Tuning a nanobody against a bacterial helix-turn-helix protein

The surface covered by this nanobody was mostly helical: a stretch rich in aromatic and aliphatic side chains, a charged patch beside it, and a leucine-rich loop from later in the chain. It belonged to a bacterial HTH iclR-type domain-containing protein. Every structure and outcome here is a computer's prediction, and none was measured.

Target: MSQNSDAELTPSSPRFTPVQGQYLAFIYAYTQVLGRPPAEADLQRYFHVTPPSVHQMVLTLERLGLLSRQPGVARSIRLLAPPEALPLLRSPDHQPVKSSVQRY

Starting nanobody: QVQLVESGGGLVQAGASLRLSCAASGSISSIVISATGWYRQAPGKQRELVAAILNFTDETNYADSVKGRFTISRDRAKNMVYLQMNSLKPEDTAVYYCNFGHYYENRYENSWGQGTQVTVSS

Predicted structure:
């Protein structure tokens, strides 16, 4: 059996918390069904969170390399995580209600 | 599975109005996020989005060519989506299709109606 060191590495480990994953899943799904990226207000409405909380989450996801955006430009979010790495999107009433931090 | 039936197309003069209706039926309760919308295809052109409405929040998206003239709306109790088309122009001539797009288990899928012809004469 060939054990090539650069063959068939396990793909991604989770790089995000359950809440972060829900944001990524929403961004992907919203874009697929509506044909444009969500604005931060769409995230506020779906997740029932405040504008500062949404903005901080978007900045965090950008810092983690999971999305890109153009500051000051609405609807400029581009998802960088592959779609197959995203969790299943939960309905608004079944979102994680407490912060979960997963460490390596 | 969602089934879609369009109605309301026809032949009109430029400047007139039409209202398209899309009746949806079938199993939609298992879908987390979805949008209903209208696409159109003129002869020799690709099918293009006209308007869409997100089923959860009623947020809308319009093609630039129809903004200010067309309005998408819906009646949740009847599972109906409407496209009010005002100030119609000859370039609006196309077959209009109702579309139900949904995201489930990391897959985008959509259902299409049979289409309804809209013809705008000058």
């Amino acid at each position: 059996m060939s054990q090539n060191s650069d063959a068939e590495l396990t793909p991604s480990s989770p790089r995000f918390t359950p809440v972060q994953g829900q944001y990524l899943a929403f961004i992907y799904a919203y874009t697929q069904v509506l044909g444009r990226p969500p604005a931060e207000a769409d995230l506020q409405r779906y997740f029932h969170v405040t504008p500062p909380s949404v903005h901080q989450m978007v900045l965090t996801l950008e810092r983690l390399g999971l999305l890109s955006r153009q500051p000051g430009v609405a609807r400029s979010i581009r998802l960088l995580a592959p779609p197959e790495a995203l969790p299943l999107l939960r309905s608004p009433d079944h979102q994680p209600v407490k912060s979960s931090v997963q460490r390596y | 599975q969602v089934q879609l039936v369009e109605s309301g197309g026809g032949l009109v003069q430029a400047g007139a109005s039409l209202r398209l209706s899309c009746a949806a039926s079938g199993s939609i309760s298992s879908i987390v996020i979805s949008a209903t919308g209208w696409y159109r295809q003129a002869p020799g052109k690709q099918r293009e989005l006209v308007a869409a409405i997100l089923n959860f929040t009623d947020e809308t998206n319009y093609a630039d060519s129809v903004k200010g003239r067309f309005t998408i709306s819906r009646d949740r109790a009847k599972n109906m989506v409407y496209l009010q088309m005002n100030s119609l122009k000859p370039e609006d001539t196309a077959v209009y299709y109702c579309n139900f797009g949904h995201y489930y288990e990391n897959r985008y899928e959509n259902s299409w109606g049979q289409g309804t012809q809209v013809t705008v004469s000058s």

Numbering runs sequentially along each chain, with no antibody scheme. On the target, the helical stretch ran from F26 to L34, the charged patch held R36, D42, R45 and R75, and the loop ran from L86 to R90. Every swap was made in the nanobody.

Round 1. S34L replaced a small polar residue in CDR1 that only grazed the target's V33. Predicted affinity fell sharply. The new complex could not be modelled with confidence, so there were no reliable contacts to interpret. Leucine may have been too bulky for the loop to keep its shape.

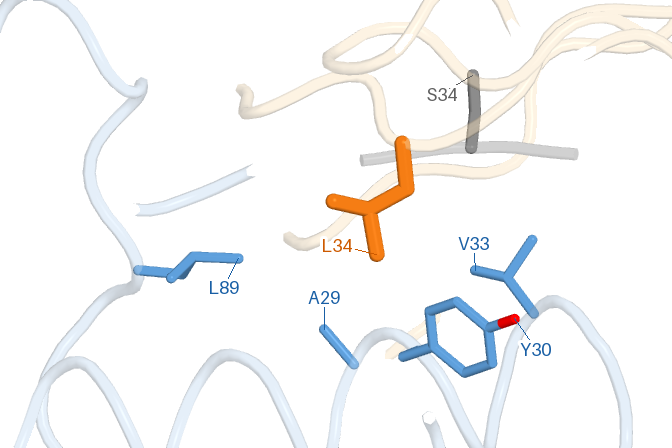
S34L near the target's A29, Y30, V33 and L89, with the old side chain in gray, the new one in orange and target residues in blue. In every panel, a dashed line is a polar contact in that particular model; some don't hold up in repeat predictions, and the text doesn't count them.

Round 2. N106F put an aromatic ring in CDR3, where asparagine had rested against the target's L88. The prediction was essentially unchanged, and the starting design stayed. Phenylalanine leaned on the same leucine and found no other partner, suggesting that extra hydrophobic surface had little to offer here.

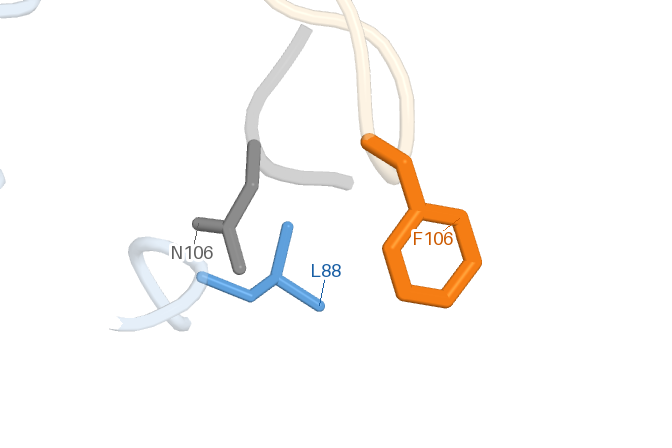
N106F beside the target's L88, with the old binder overlaid on the new pose.

Round 3. E59V removed a charge from CDR2. The glutamate had lain against the target's L34 and formed salt bridges with R36 and R75, but it also sat close to the negatively charged D42. The swap was predicted to strengthen binding greatly, and this became the best design so far. Valine made only light contact with the target's Y30, L34, D42, R45 and R75. Repulsion from D42, plus the cost of stripping water from a charge beside a leucine, may have outweighed the salt bridges.

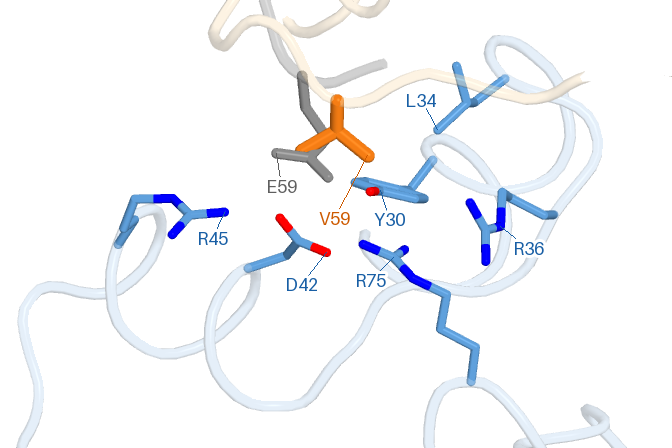
E59V among the target's Y30, L34, R36, D42, R45 and R75.

Round 4. Y103W enlarged a CDR3 ring that sat on the target's Y28 and A29. It came out far behind in the prediction and was dropped. Tryptophan kept Y28 but left A29 for the target's L86, P87 and L88. The nanobody's F56 picked up the target's P92, while its I33 lost the target's V33 and its Y108 lost a hydrogen bond to the backbone of the target's Q32. In this pose, the larger ring seemed to loosen the hold on the helix.

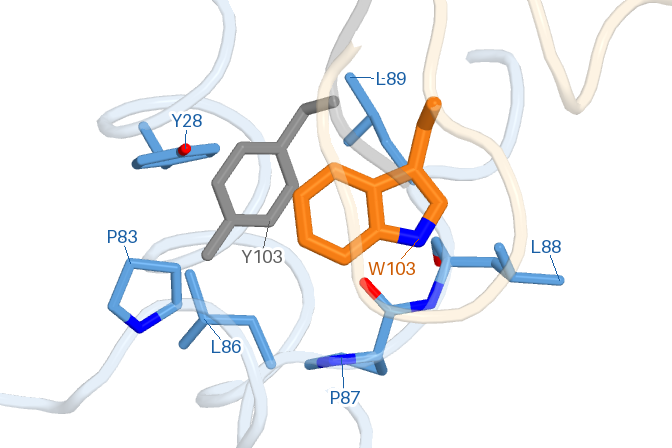
Y103W with the target's Y28 and L86 to L89, the old binder superimposed on the new pose.

Round 5. E105S shortened and neutralized a CDR3 residue that just brushed the target's L88. Predicted affinity held steady, and the swap was not kept. Serine brushed the same leucine, so this side chain probably contributed little to the interface.

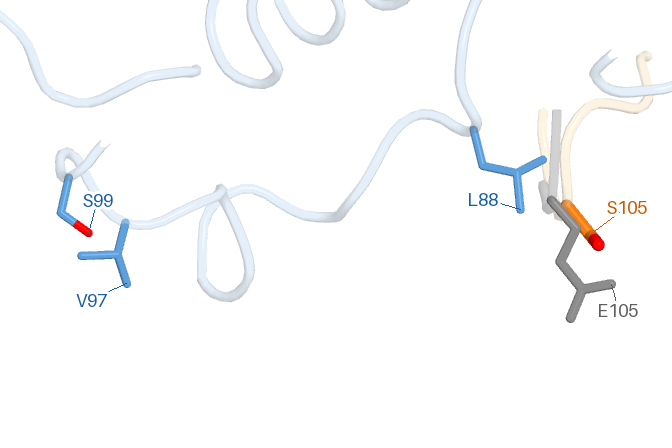
E105S near the target's L88, V97 and S99.

Round 6. F56H changed a CDR2 phenylalanine that, in the best design so far, had only a glancing contact with the target's R45. The variant finished about level in the prediction and was set aside. Histidine had no stable partner. Elsewhere, the nanobody's N106 gained a hydrogen bond to the backbone of the target's P87, and its I33 lost contact with the target's F26. The phenyl ring appeared to be dispensable.

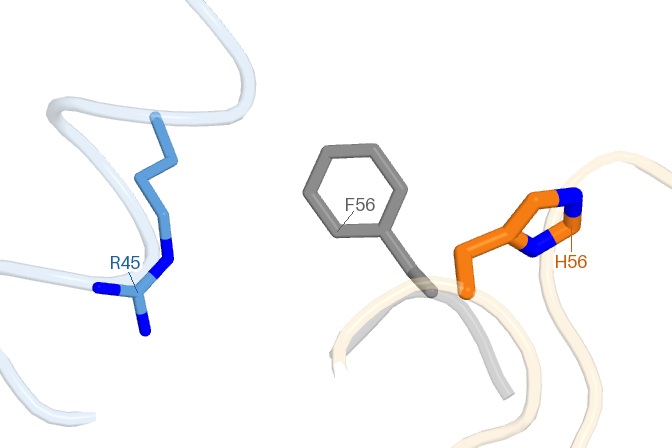
F56H beside the target's R45.

Round 7. I33F altered the CDR1 isoleucine nestled against the target's F26, A29, Y30 and V33. It was predicted to weaken binding severely, so isoleucine stayed. Phenylalanine kept all those neighbors and also reached the target's Y46. Touching more did not mean fitting better: a broad, rigid ring may have crowded a site suited to an aliphatic side chain.

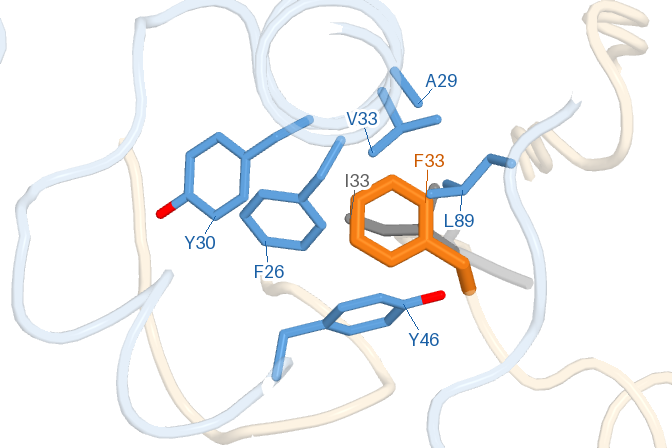
I33F against the target's F26, A29, Y30, V33, Y46 and L89.

Round 8. F56E put a negative charge in place of the phenylalanine skimming the target's R45. Predicted affinity rose, and E56 joined V59 in the best design so far. Glutamate made no lasting contact. The nanobody's L54 settled against the target's L34, while its Y108 lost the hydrogen bond to the backbone of the target's Q32. These contacts did not clearly explain the gain. Longer-range attraction to R45 was one possibility, which would fit histidine's lack of effect.

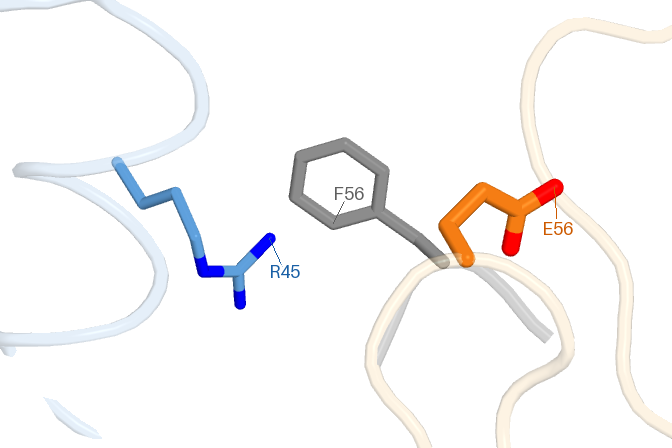
F56E beside the target's R45.

Round 9. A35F and Y108N were made together. The CDR1 alanine had touched the target's V33 and L34, and the CDR3 tyrosine had covered its Q32 and V33. The pair came out far behind in the prediction and was discarded. F35 added the target's Y30, and N108 kept the tyrosine's neighbors while hydrogen bonding to the Q32 backbone. Contacts shifted around the nanobody's I33, L49 and L54, and its T60 lost a backbone hydrogen bond to the target's R36. A bulky residue at 35 may have pushed the interface out of alignment, but neither swap was tried alone.

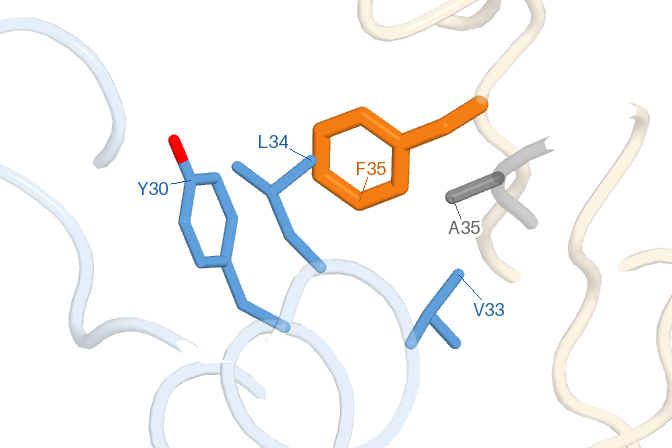
A35F against the target's Y30, V33 and L34.

Round 10. T57R brought a long, positive side chain to a CDR2 position where threonine had scarcely met the target's R45. Predicted affinity fell, and threonine was retained. Arginine formed a salt bridge with the target's D42 but also pressed against R45, a like charge. As in round 3, repulsion from a neighbor seemed to cost more than a salt bridge returned.

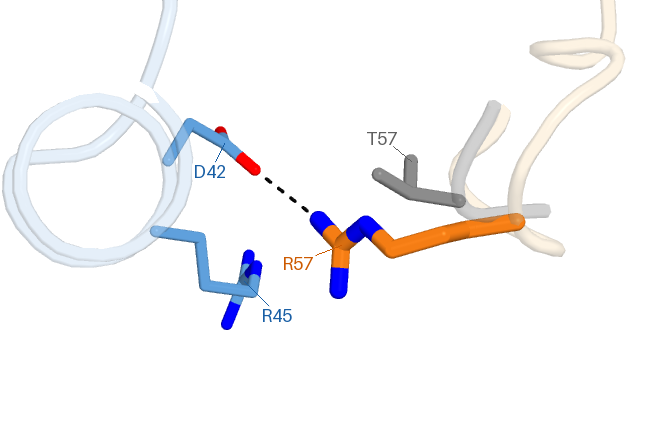
T57R with the target's D42 and R45.

Round 11. Y103W was tried again, now with E56 present and the tyrosine still on the target's Y28 and A29. This time the prediction barely moved, and the swap was not adopted. Tryptophan stayed on both residues and added the target's Q32, while the nanobody's N106 gained a hydrogen bond to the backbone of the target's L89. The contrast with round 4 suggested that the ring's effect depended on the pose it took.

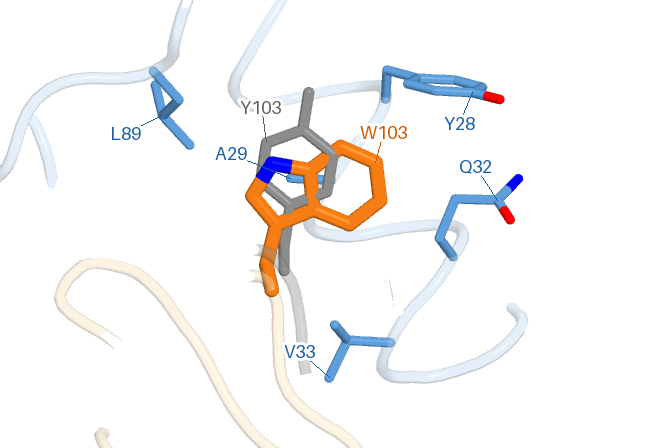
Y103W among the target's Y28, A29, Q32, V33 and L89.

Round 12. T60Y replaced a CDR2 threonine whose backbone was hydrogen bonded to the target's R36. The swap was predicted to weaken binding greatly and went no further. The bond disappeared, and tyrosine found no consistent contact. Any residue has a backbone to offer, so the larger side chain probably acted indirectly, by changing how this part of CDR2 sat.

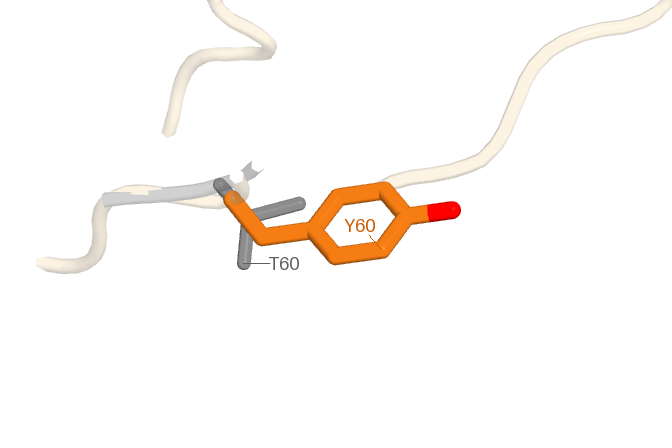
T60Y with the old binder overlaid on the new pose and no target residue close enough to draw.

Round 13. Y103W was paired with Y108L, changing the CDR3 tyrosine on the target's Y28 and A29 and the one on its Q32 and V33. The combination came out ahead in the prediction, and both swaps entered the best design so far. W103 spread across the target's Y28, A29, Q32, V33 and L89, while L108 rested on V33. The nanobody's N106 again bonded to the backbone of the target's L89. Since Y103W alone had made no difference in round 11, the gain needed Y108L. The smaller leucine may have made room for tryptophan, though it was never tried by itself.

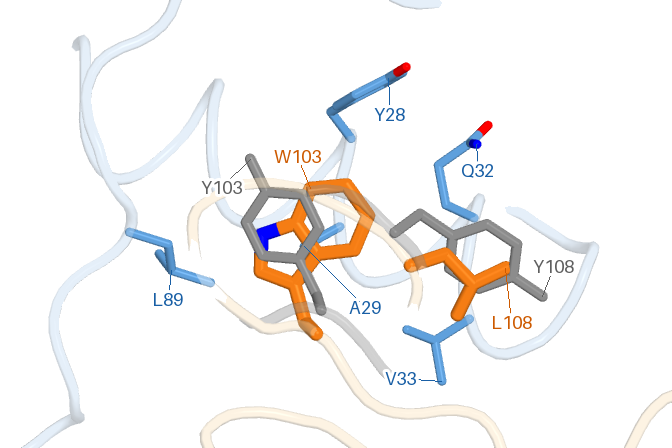
Y103W and Y108L with the target's Y28, A29, Q32, V33 and L89.

Round 14. I33L moved the branch point of the CDR1 side chain lying on the target's F26, A29, Y30 and V33. Predicted affinity stayed about the same, and isoleucine remained. Leucine let go of V33 but held the rest. The site seemed to accept a different aliphatic shape of the same size more readily than a ring.

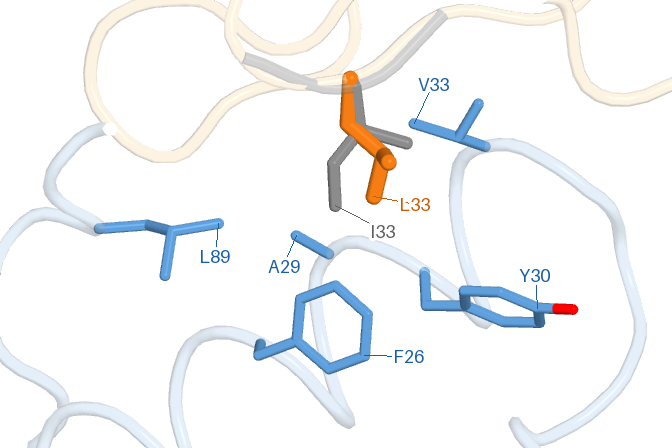
I33L against the target's F26, A29, Y30, V33 and L89.

Round 15. I31V trimmed a CDR1 residue with no regular contact on the target. It made no real difference to predicted binding and was left out. Valine was equally uninvolved, which probably explained the indifference.

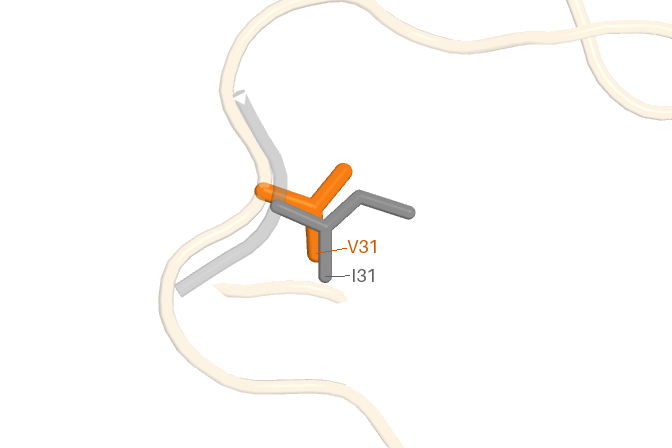
I31V, with no target residue near enough to draw.

Round 16. I33L was combined with E105R, pairing a change against the target's F26, A29, Y30 and V33 with a charge reversal at the fringe of its L88. The result was a near tie in the prediction, and neither swap was kept. The nanobody's L33 behaved as in round 14, and R105 only grazed the target's L88. Negative, neutral and positive residues all appeared acceptable at 105.

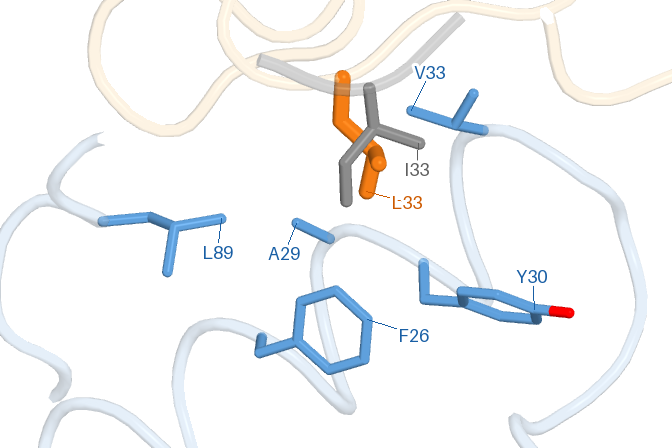
I33L with the target's F26, A29, Y30, V33 and L89.

Round 17. H102Y changed a CDR3 histidine in faint contact with the target's V33. Predicted affinity hardly shifted, so histidine stayed. Tyrosine's contact was just as faint, although the nanobody's V32 now met the target's S91. Neither ring seemed close enough to contribute much.

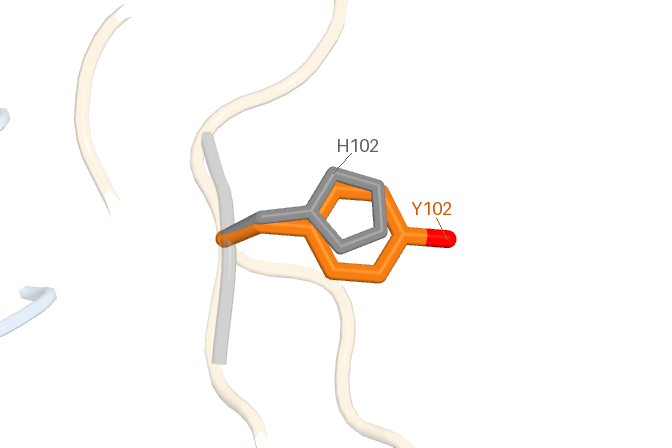
H102Y, with no target residue close enough to be shown.

Round 18. I33F and V59A enlarged the CDR1 residue on the target's F26, A29, Y30 and V33 and shrank the CDR2 valine, which by now sat against its L34. Together they were predicted to weaken binding and were dropped. F33 again extended to the target's Y46, while A59 only skimmed its Y30, L34 and R75. Round 7 made phenylalanine a likely cause, but the loss of valine's packing could not be judged separately.

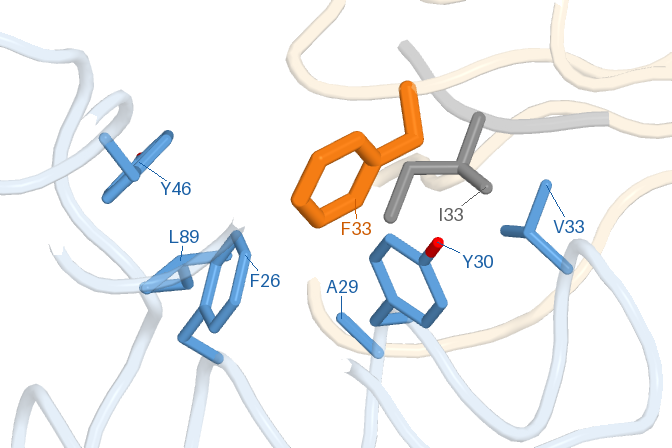
I33F with the target's F26, A29, Y30, V33, Y46 and L89.

Round 19. G101A added a methyl group to a CDR3 glycine that lightly touched the target's V33. The variant drew level in the prediction and was not taken up. Alanine's contact was similarly light, and the nanobody's L108 picked up the target's Q32. There was apparently room for the methyl but little for it to do.

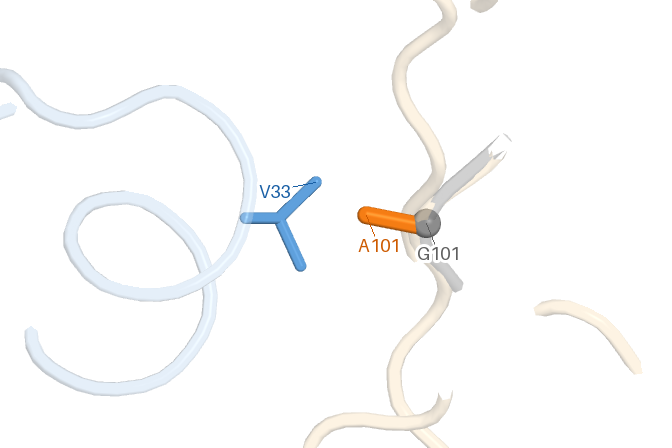
G101A beside the target's V33.

The best design overall came from round 13 and carried F56E, E59V, Y103W and Y108L. It came out far ahead of the start in the prediction, with a confidently modelled interface.

Final nanobody: QVQLVESGGGLVQAGASLRLSCAASGSISSIVISATGWYRQAPGKQRELVAAILNETDVTNYADSVKGRFTISRDRAKNMVYLQMNSLKPEDTAVYYCNFGHWYENRLENSWGQGTQVTVSS

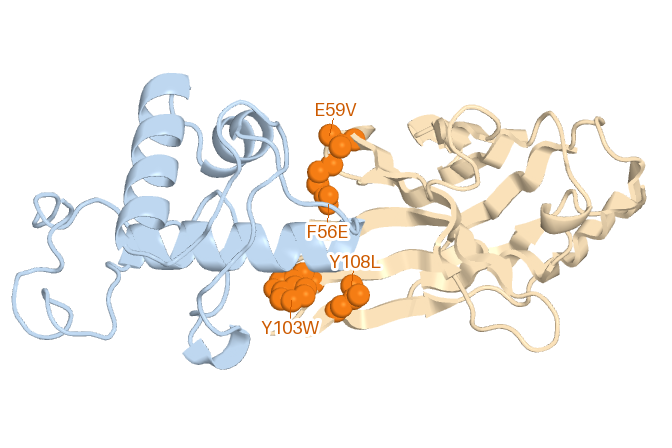
The final complex, with the target in pale blue, the nanobody in pale orange and the side chains that differ from the start as orange spheres.

The predictions favored close, mostly hydrophobic coverage of the target's F26 to L34 helix. On the nanobody, that meant isoleucine or leucine at 33, and tryptophan at 103 paired with leucine at 108. A35 and L54 completed the patch, while V32 reached the target's Y46 and L89. Polar anchors flanked it: the nanobody's T60 backbone bonded to the target's R36, its N61 to the backbone of the target's L34 and G35, and its N106 to the backbone of the target's P87 and L89.

Near the target's charged patch, the predictions favored a compact, uncharged valine at nanobody position 59 and, for less certain reasons, glutamate at 56. They went against salt bridges that also brought like charges together, as with E59 and R57. They also went against added bulk at nanobody positions 33, 34 and 60, and possibly 35. The swaps tried at 31, 101, 102 and 105, all on the margins of the interface, left predicted binding much as it was.